Side-chain substitutions in a minibinder against an SMI1/KNR4 family protein

The target was an SMI1/KNR4 family protein, or possibly one domain of it, with the sequence: MTRFQRIQASVPAGVVLPDALRRLCDYLDETDYPISGCMRLRPDDYGGLLAWFDGDATMAAQFACFGAGPDGSLIAFWLLGDTDARQAPVVHLDSEASNNRVLAKNFEDFLLLFGIGYDELGFADLNQPPDDPGSAENLRAWLHVEFGLTCPATGASIVEEANRACPDIQHAIDAWLRNRYGEET

The starting design was a 66-residue minibinder with the sequence: MRLKLDIDISKYTDEEIFDYLFEKYYDEFVETVKRNMGDGFDEEFKQYQFKKVVDRWLAQERKKAQ

The predicted pose of the binder on its target:
Amino acid sequence: MTRFQRIQASVPAGVVLPDALRRLCDYLDETDYPISGCMRLRPDDYGGLLAWFDGDATMAAQFACFGAGPDGSLIAFWLLGDTDARQAPVVHLDSEASNNRVLAKNFEDFLLLFGIGYDELGFADLNQPPDDPGSAENLRAWLHVEFGLTCPATGASIVEEANRACPDIQHAIDAWLRNRYGEET
Amino acid sequence: MRLKLDIDISKYTDEEIFDYLFEKYYDEFVETVKRNMGDGFDEEFKQYQFKKVVDRWLAQERKKAQ
Repeated sequence: MTRFQRIQASVPAGVVLPDALRRLCDYLDETDYPISGCMRLRPDDYGGLLAWFDGDATMAAQFACFGAGPDGSLIAFWLLGDTDARQAPVVHLDSEASNNRVLAKNFEDFLLLFGIGYDELGFADLNQPPDDPGSAENLRAWLHVEFGLTCPATGASIVEEANRACPDIQHAIDAWLRNRYGEET
Repeated sequence: MRLKLDIDISKYTDEEIFDYLFEKYYDEFVETVKRNMGDGFDEEFKQYQFKKVVDRWLAQERKKAQ
């Protein structure tokens, strides 16, 4: 099975993943490109979301995970009650639960972030340029040829648009915590 | 991965706390990287990532102590 096929098999039943994710996964496999932004694209076939949500399978099923970082942080589509992930926001779920954020309003904007060259997508100040943009030069060139995309120098416009267009993931997590444990942040 | 200390961190430098956490947790962190990201990362990458995890954790812990 390809990486994309394993990701598709690991997401909730009926989730429609963007074809651009398949094309990216195939490119990363063909070129042996291990990570960008400190995230490896991979299936959640080891219970990452379920552990993140402390065993709440209903809440875990609200996400379609397609990546993980070294500390156990996750990158996922936030389904918002819709199995069509092609327009879903992309979120970072911090392993320590203190820095959850919407990275991109959709997967196309995520592709732009993935190609800018940040050493961390989940923890960097995405309004600033990356320290080493040259690290992603080949990925950016491929994104341009494959999708006609031109990565910006920073994630500033992408983050601003995600914040404007999407619900607040930290607010949603705080609400879940209150309902499950009777606590606030 | 969760880091914990049962000592008063206000008495120690960041380097002293890092060295202690490295001795205590680094082997577990290496297994966490393997579980979450698979093989194919050298020691320099893993040590760099561990330092980032410790630095974020310590910044939060020092904020709580104020």

The site was built mainly from target loops. It offered a largely nonpolar patch at I35, G69 and P70, along with R40, R42, Y46 and the acidic residues D71, D119 and E120. In the starting complex, binder F29, V33 and M37 from the first helix gathered around target P70, while binder K52 and R56 from the second helix paired with the acids. All structures and binding outcomes described here were computational estimates, and none was measured. Each variant was compared with its parent, the best design up to that point.

Substituting R to A at position 35 of the binder left predicted affinity about the same. This first-helix arginine had rested against target Y46 and hydrogen bonded to its backbone. Alanine gave up both contacts but kept the bond from its own backbone to target R42, suggesting that the long side chain contributed little. The parent was retained.

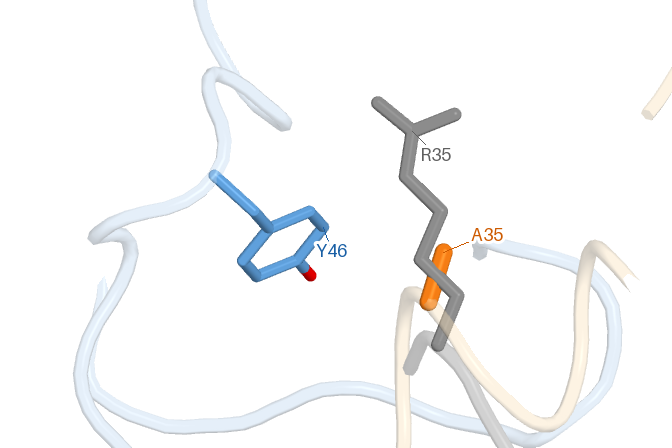
R to A at position 35 beside target Y46, with the old side chain in gray, the new one in orange and target residues in blue. In every panel, a dashed line is a polar contact in that particular model; the text counts only contacts that most of the models share.

A variant combining V to F at position 33 with M to E at position 37 scored far below the parent and was discarded. Binder V33 had touched target P70, and binder M37 had lain across target R40, G69 and P70. The altered binder could not be placed reliably, so its contacts were unknown. Crowding by phenylalanine and burial of a charge were both plausible causes, but their effects could not be separated.

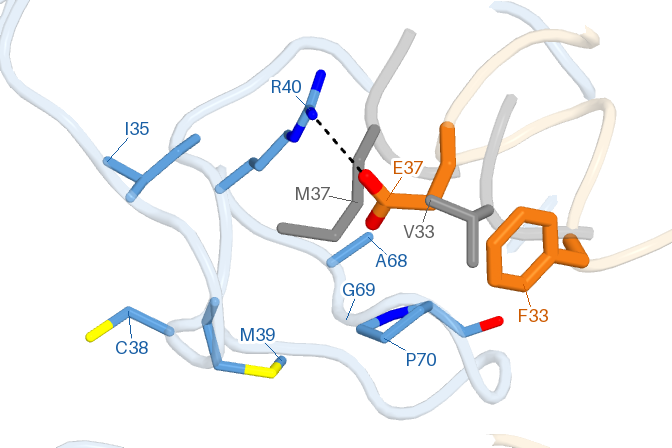
V to F at position 33 and M to E at position 37, with target I35, R40, G69 and P70.

With M to Q at position 37 alone, predicted affinity was lower, and methionine stayed. Glutamine preserved the contacts with target R40, G69 and P70 and added hydrogen bonds to the backbones of target C38 and A68. These bonds probably failed to repay the cost of stripping water from a polar amide.

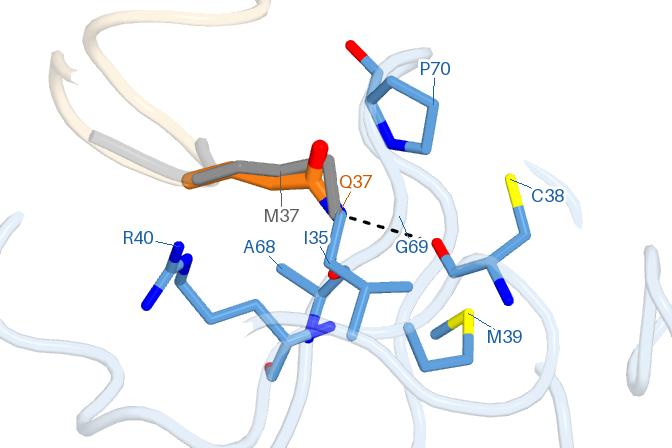
M to Q at position 37 among target C38, R40, A68, G69 and P70.

The predicted effect of Q to R at position 60 was positive, and this variant became the parent. Glutamine, in the second helix, had made no lasting contact with the target. Arginine lay against target E96 and S98, forming a salt bridge with the former and a hydrogen bond with the latter. Its greater reach appeared to bring another target loop into the interface.

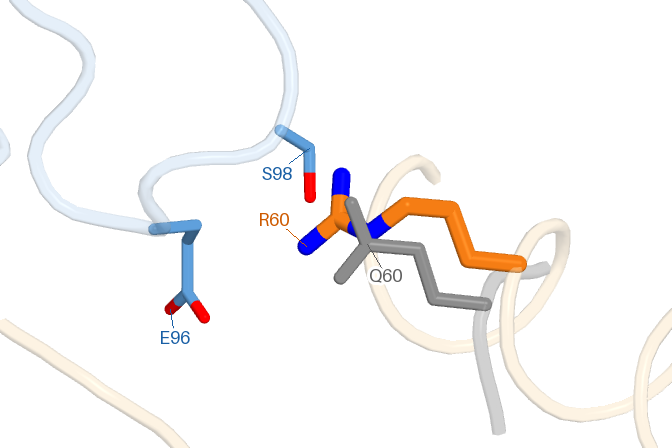
Q to R at position 60 with target E96 and S98.

On this parent, M to R at position 37 was computed to be strongly unfavorable and was not kept. Methionine had nestled among target I35, M39, R40, G69 and P70, whereas the arginine variant yielded no trustworthy model of the complex. A large charged group probably suited this snug site poorly, particularly beside the positive charge of target R40.

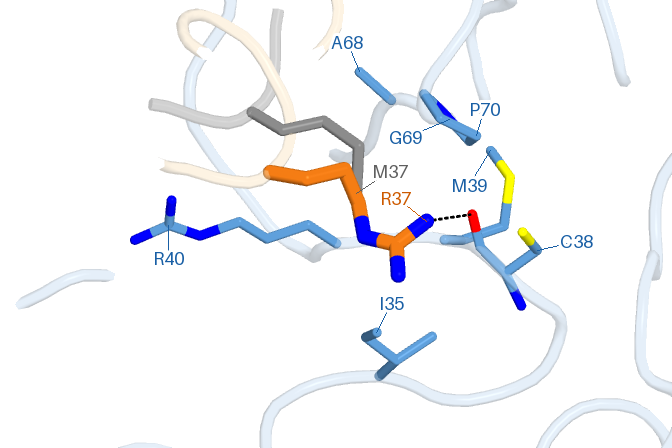
M to R at position 37 with target I35, M39, R40, G69 and P70.

Pairing Q to R at position 49 with R to D at position 60 had a roughly neutral predicted effect, leaving the parent in place. In the second helix, binder R49 maintained glutamine's packing against target C38 and P70 and added salt bridges to target D119 and E120, while binder K52 lost its bridge to D119. Binder D60 no longer engaged target E96 and only grazed target S98. Gains and losses may have cancelled, although neither substitution was examined alone.

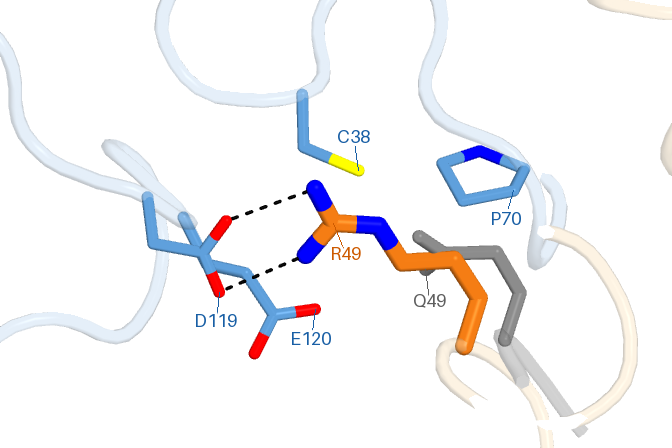
Q to R at position 49 with target C38, P70, D119 and E120.

The variant carrying T to K at position 32 scored about level with the parent and was not adopted. Threonine, in the first helix, had leaned on target D71, but lysine only brushed target P70. Nearby, binder R35 gained a hydrogen bond to the backbone of target Y46, and binder N36 lost its packing against that residue. Placing a positive charge near an acid was not enough to produce a salt bridge.

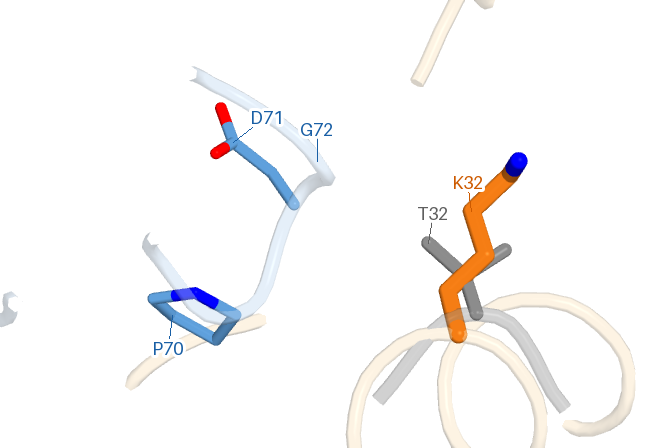
T to K at position 32 near target P70, D71 and G72.

After R to M at position 56, predicted affinity was much lower, so arginine was retained. Methionine still lay against target F123 but could not reproduce the salt bridges to target D71 and E120. Binder R60 also exchanged its contacts with target S98 for a bridge to target D94. Because the packing at position 56 survived, the missing charge was the likeliest explanation.

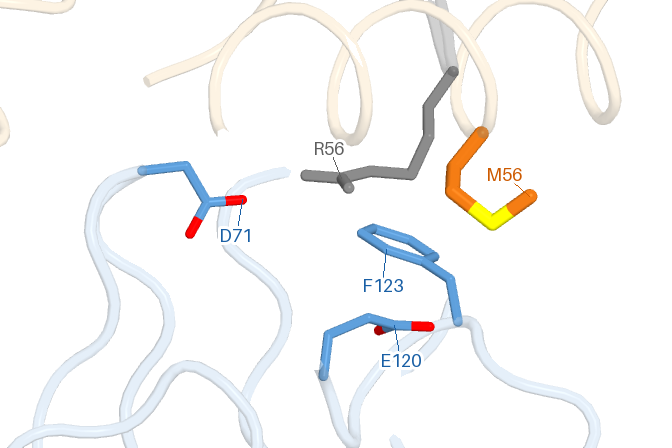
R to M at position 56 with target D71, E120 and F123.

One helical turn away, K to I at position 52 had a large negative predicted effect and was rejected. Isoleucine remained in contact with target E120, but lysine's salt bridges to target D119 and E120 disappeared, as did the bridge between binder R60 and target E96. This acidic surface seemed to need a complementary charge, which nonpolar contact could not replace.

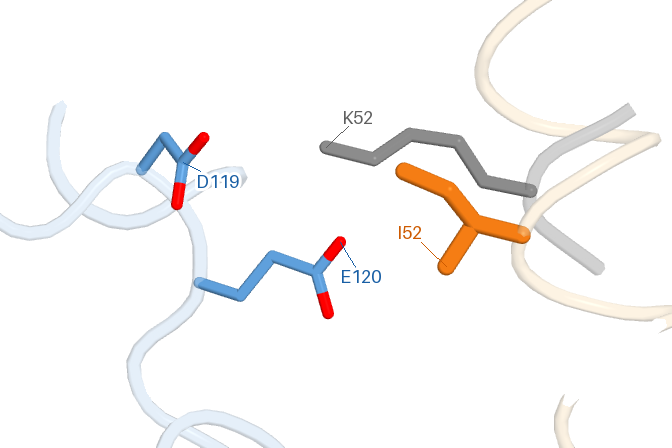
K to I at position 52 beside target D119 and E120.

Repeated on the parent containing R60, M to Q at position 37 scored far below it and was again discarded. Glutamine hydrogen bonded to the backbone of target A68 but lost methionine's contact with target M39 and its backbone bond to target R40. Binder N36 also disengaged from target R42 and Y46. In both backgrounds, a polar amide seemed a poor replacement for a hydrophobic side chain.

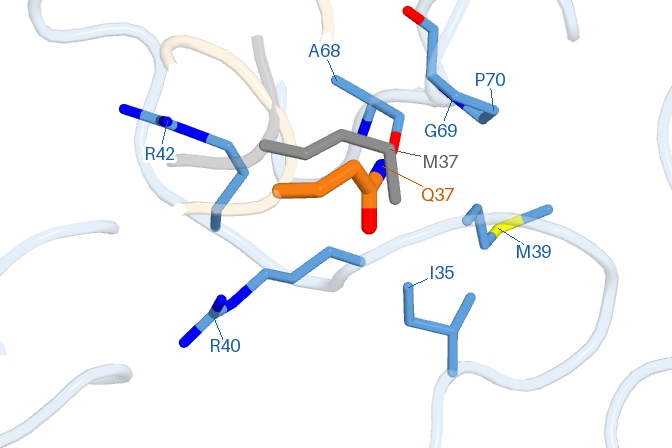
M to Q at position 37 with target I35, M39, R40, R42, A68 and P70.

Substituting Q to H at position 49 gave a variant that scored above the parent and replaced it. Histidine touched target C38 and P70, just as glutamine had. Its flat ring may have fitted that surface more closely, but the unchanged contacts did not explain the gain.

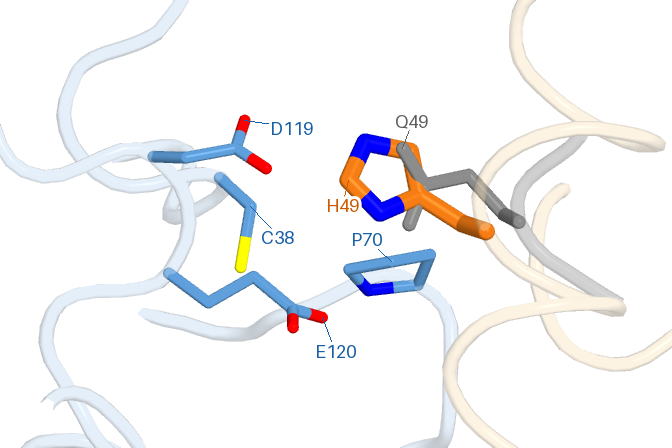
Q to H at position 49 with target C38, P70, D119 and E120.

In the first helix, F to I at position 29 was computed to be highly unfavorable, and phenylalanine was kept. The aromatic ring had covered target P70 and D71, whereas isoleucine made no persistent contact, probably because it was too short. Binder T32 lost touch with target D71, and binder R35 and N36 lost contacts with target Y46. New interactions of binder N36 with target P70, and binder D39 with target R6, evidently did not compensate.

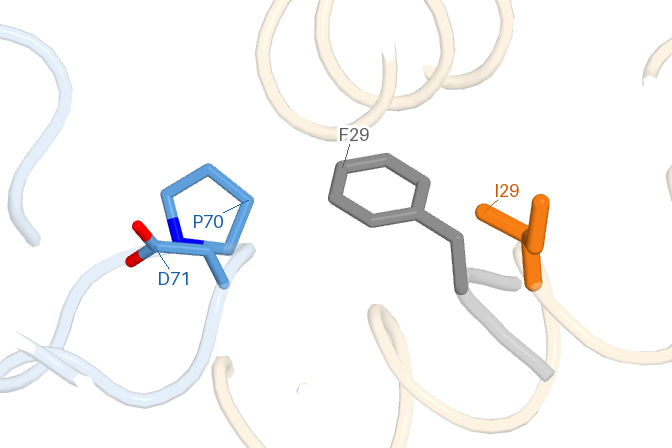
F to I at position 29 with target P70 and D71.

With Y to M at position 20 and R to K at position 62 together, predicted affinity was higher, and both entered the parent. Neither position, in the first and second helices respectively, held a steady target contact before or after. Elsewhere, binder R2 gained a hydrogen bond to the backbone of target W52 and a salt bridge to target D54, and binder L3 settled against target E96. Binder M1 released target D71, and binder N36 released target R42 and Y46. The benefit may have come indirectly from a repositioned N-terminal loop, and could not be assigned to either substitution.

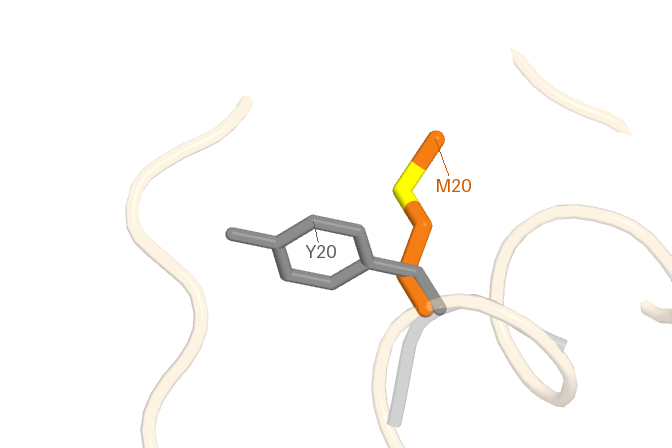
Y to M at position 20, with the old binder laid onto the new pose and no target residue near enough to draw.

Within that loop, R to H at position 2 had a negative predicted effect and was not carried forward. Arginine had bridged to target D54, bonded to the backbones of target W52 and S95, and rested on target E96. Histidine only skimmed S95 and E96, presumably lacking the reach and charge to do more. Binder L3 also lost its packing on target E96, and binder K52 its bridge to target E120, although binder M37, F45 and Y48 gained contacts.

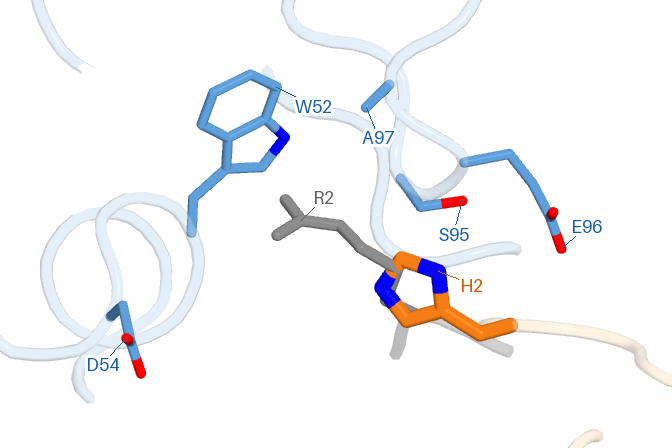
R to H at position 2 with target W52, D54, S95 and E96.

Substituting R to Y at position 60 was computed to be roughly neutral, and the parent stood. Tyrosine stayed against target S98 but gave up the salt bridge and hydrogen bond to target E96. Binder H49 gained a hydrogen bond to target E120, while binder R2 lost its bridge to target D54 and binder W57 its contact with target E96. Reaching this loop may therefore have mattered more than carrying a charge.

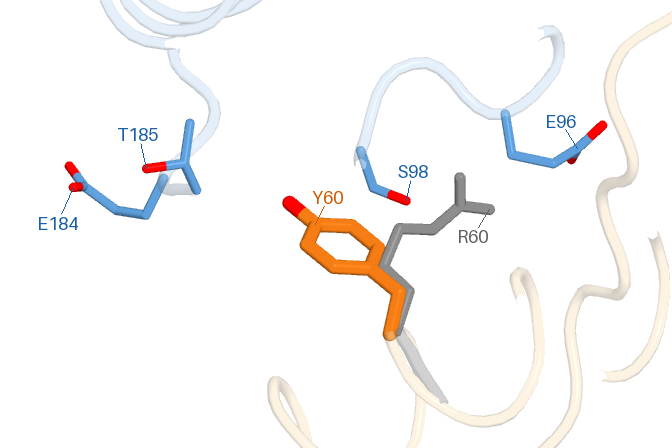
R to Y at position 60 with target E96, S98, E184 and T185.

The best design carried Y to M at position 20, Q to H at position 49, Q to R at position 60 and R to K at position 62. It scored far above the starting design, and its interface was predicted with confidence. Its sequence was: MRLKLDIDISKYTDEEIFDMLFEKYYDEFVETVKRNMGDGFDEEFKQYHFKKVVDRWLAREKKKAQ

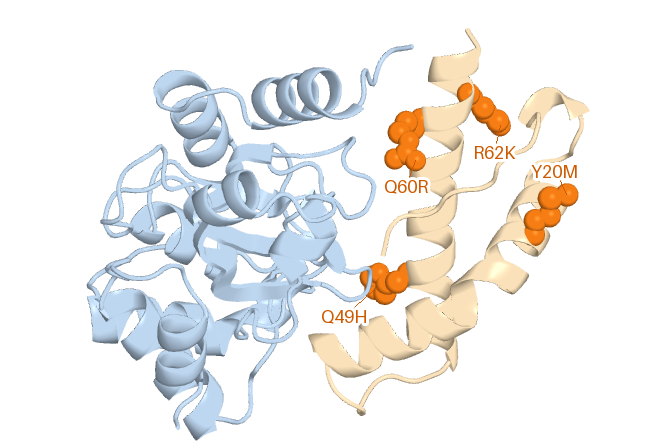
The final complex, with the target in pale blue, the binder in pale orange and side chains that differ from the start as orange spheres.

The predictions favored a binder with a hydrophobic center flanked by positive charges. At the center, an aromatic ring at binder position 29 covered target P70 and D71, and methionine at position 37 lay among target I35, C38, G69 and P70, with histidine preferred to glutamine at position 49. Around them, the target's acids were best met by long basic side chains: binder K52 at target E120, binder R56 at target D71 and D94, and binder R2 at target D54. Position 60 favored a side chain able to reach target S98, with arginine and tyrosine about equal, while positions 32 and 35 tolerated the substitutions tried. The changes to avoid were a polar or charged residue at position 37, a smaller branched residue at position 29, and loss of the positive charge at position 2, 52 or 56.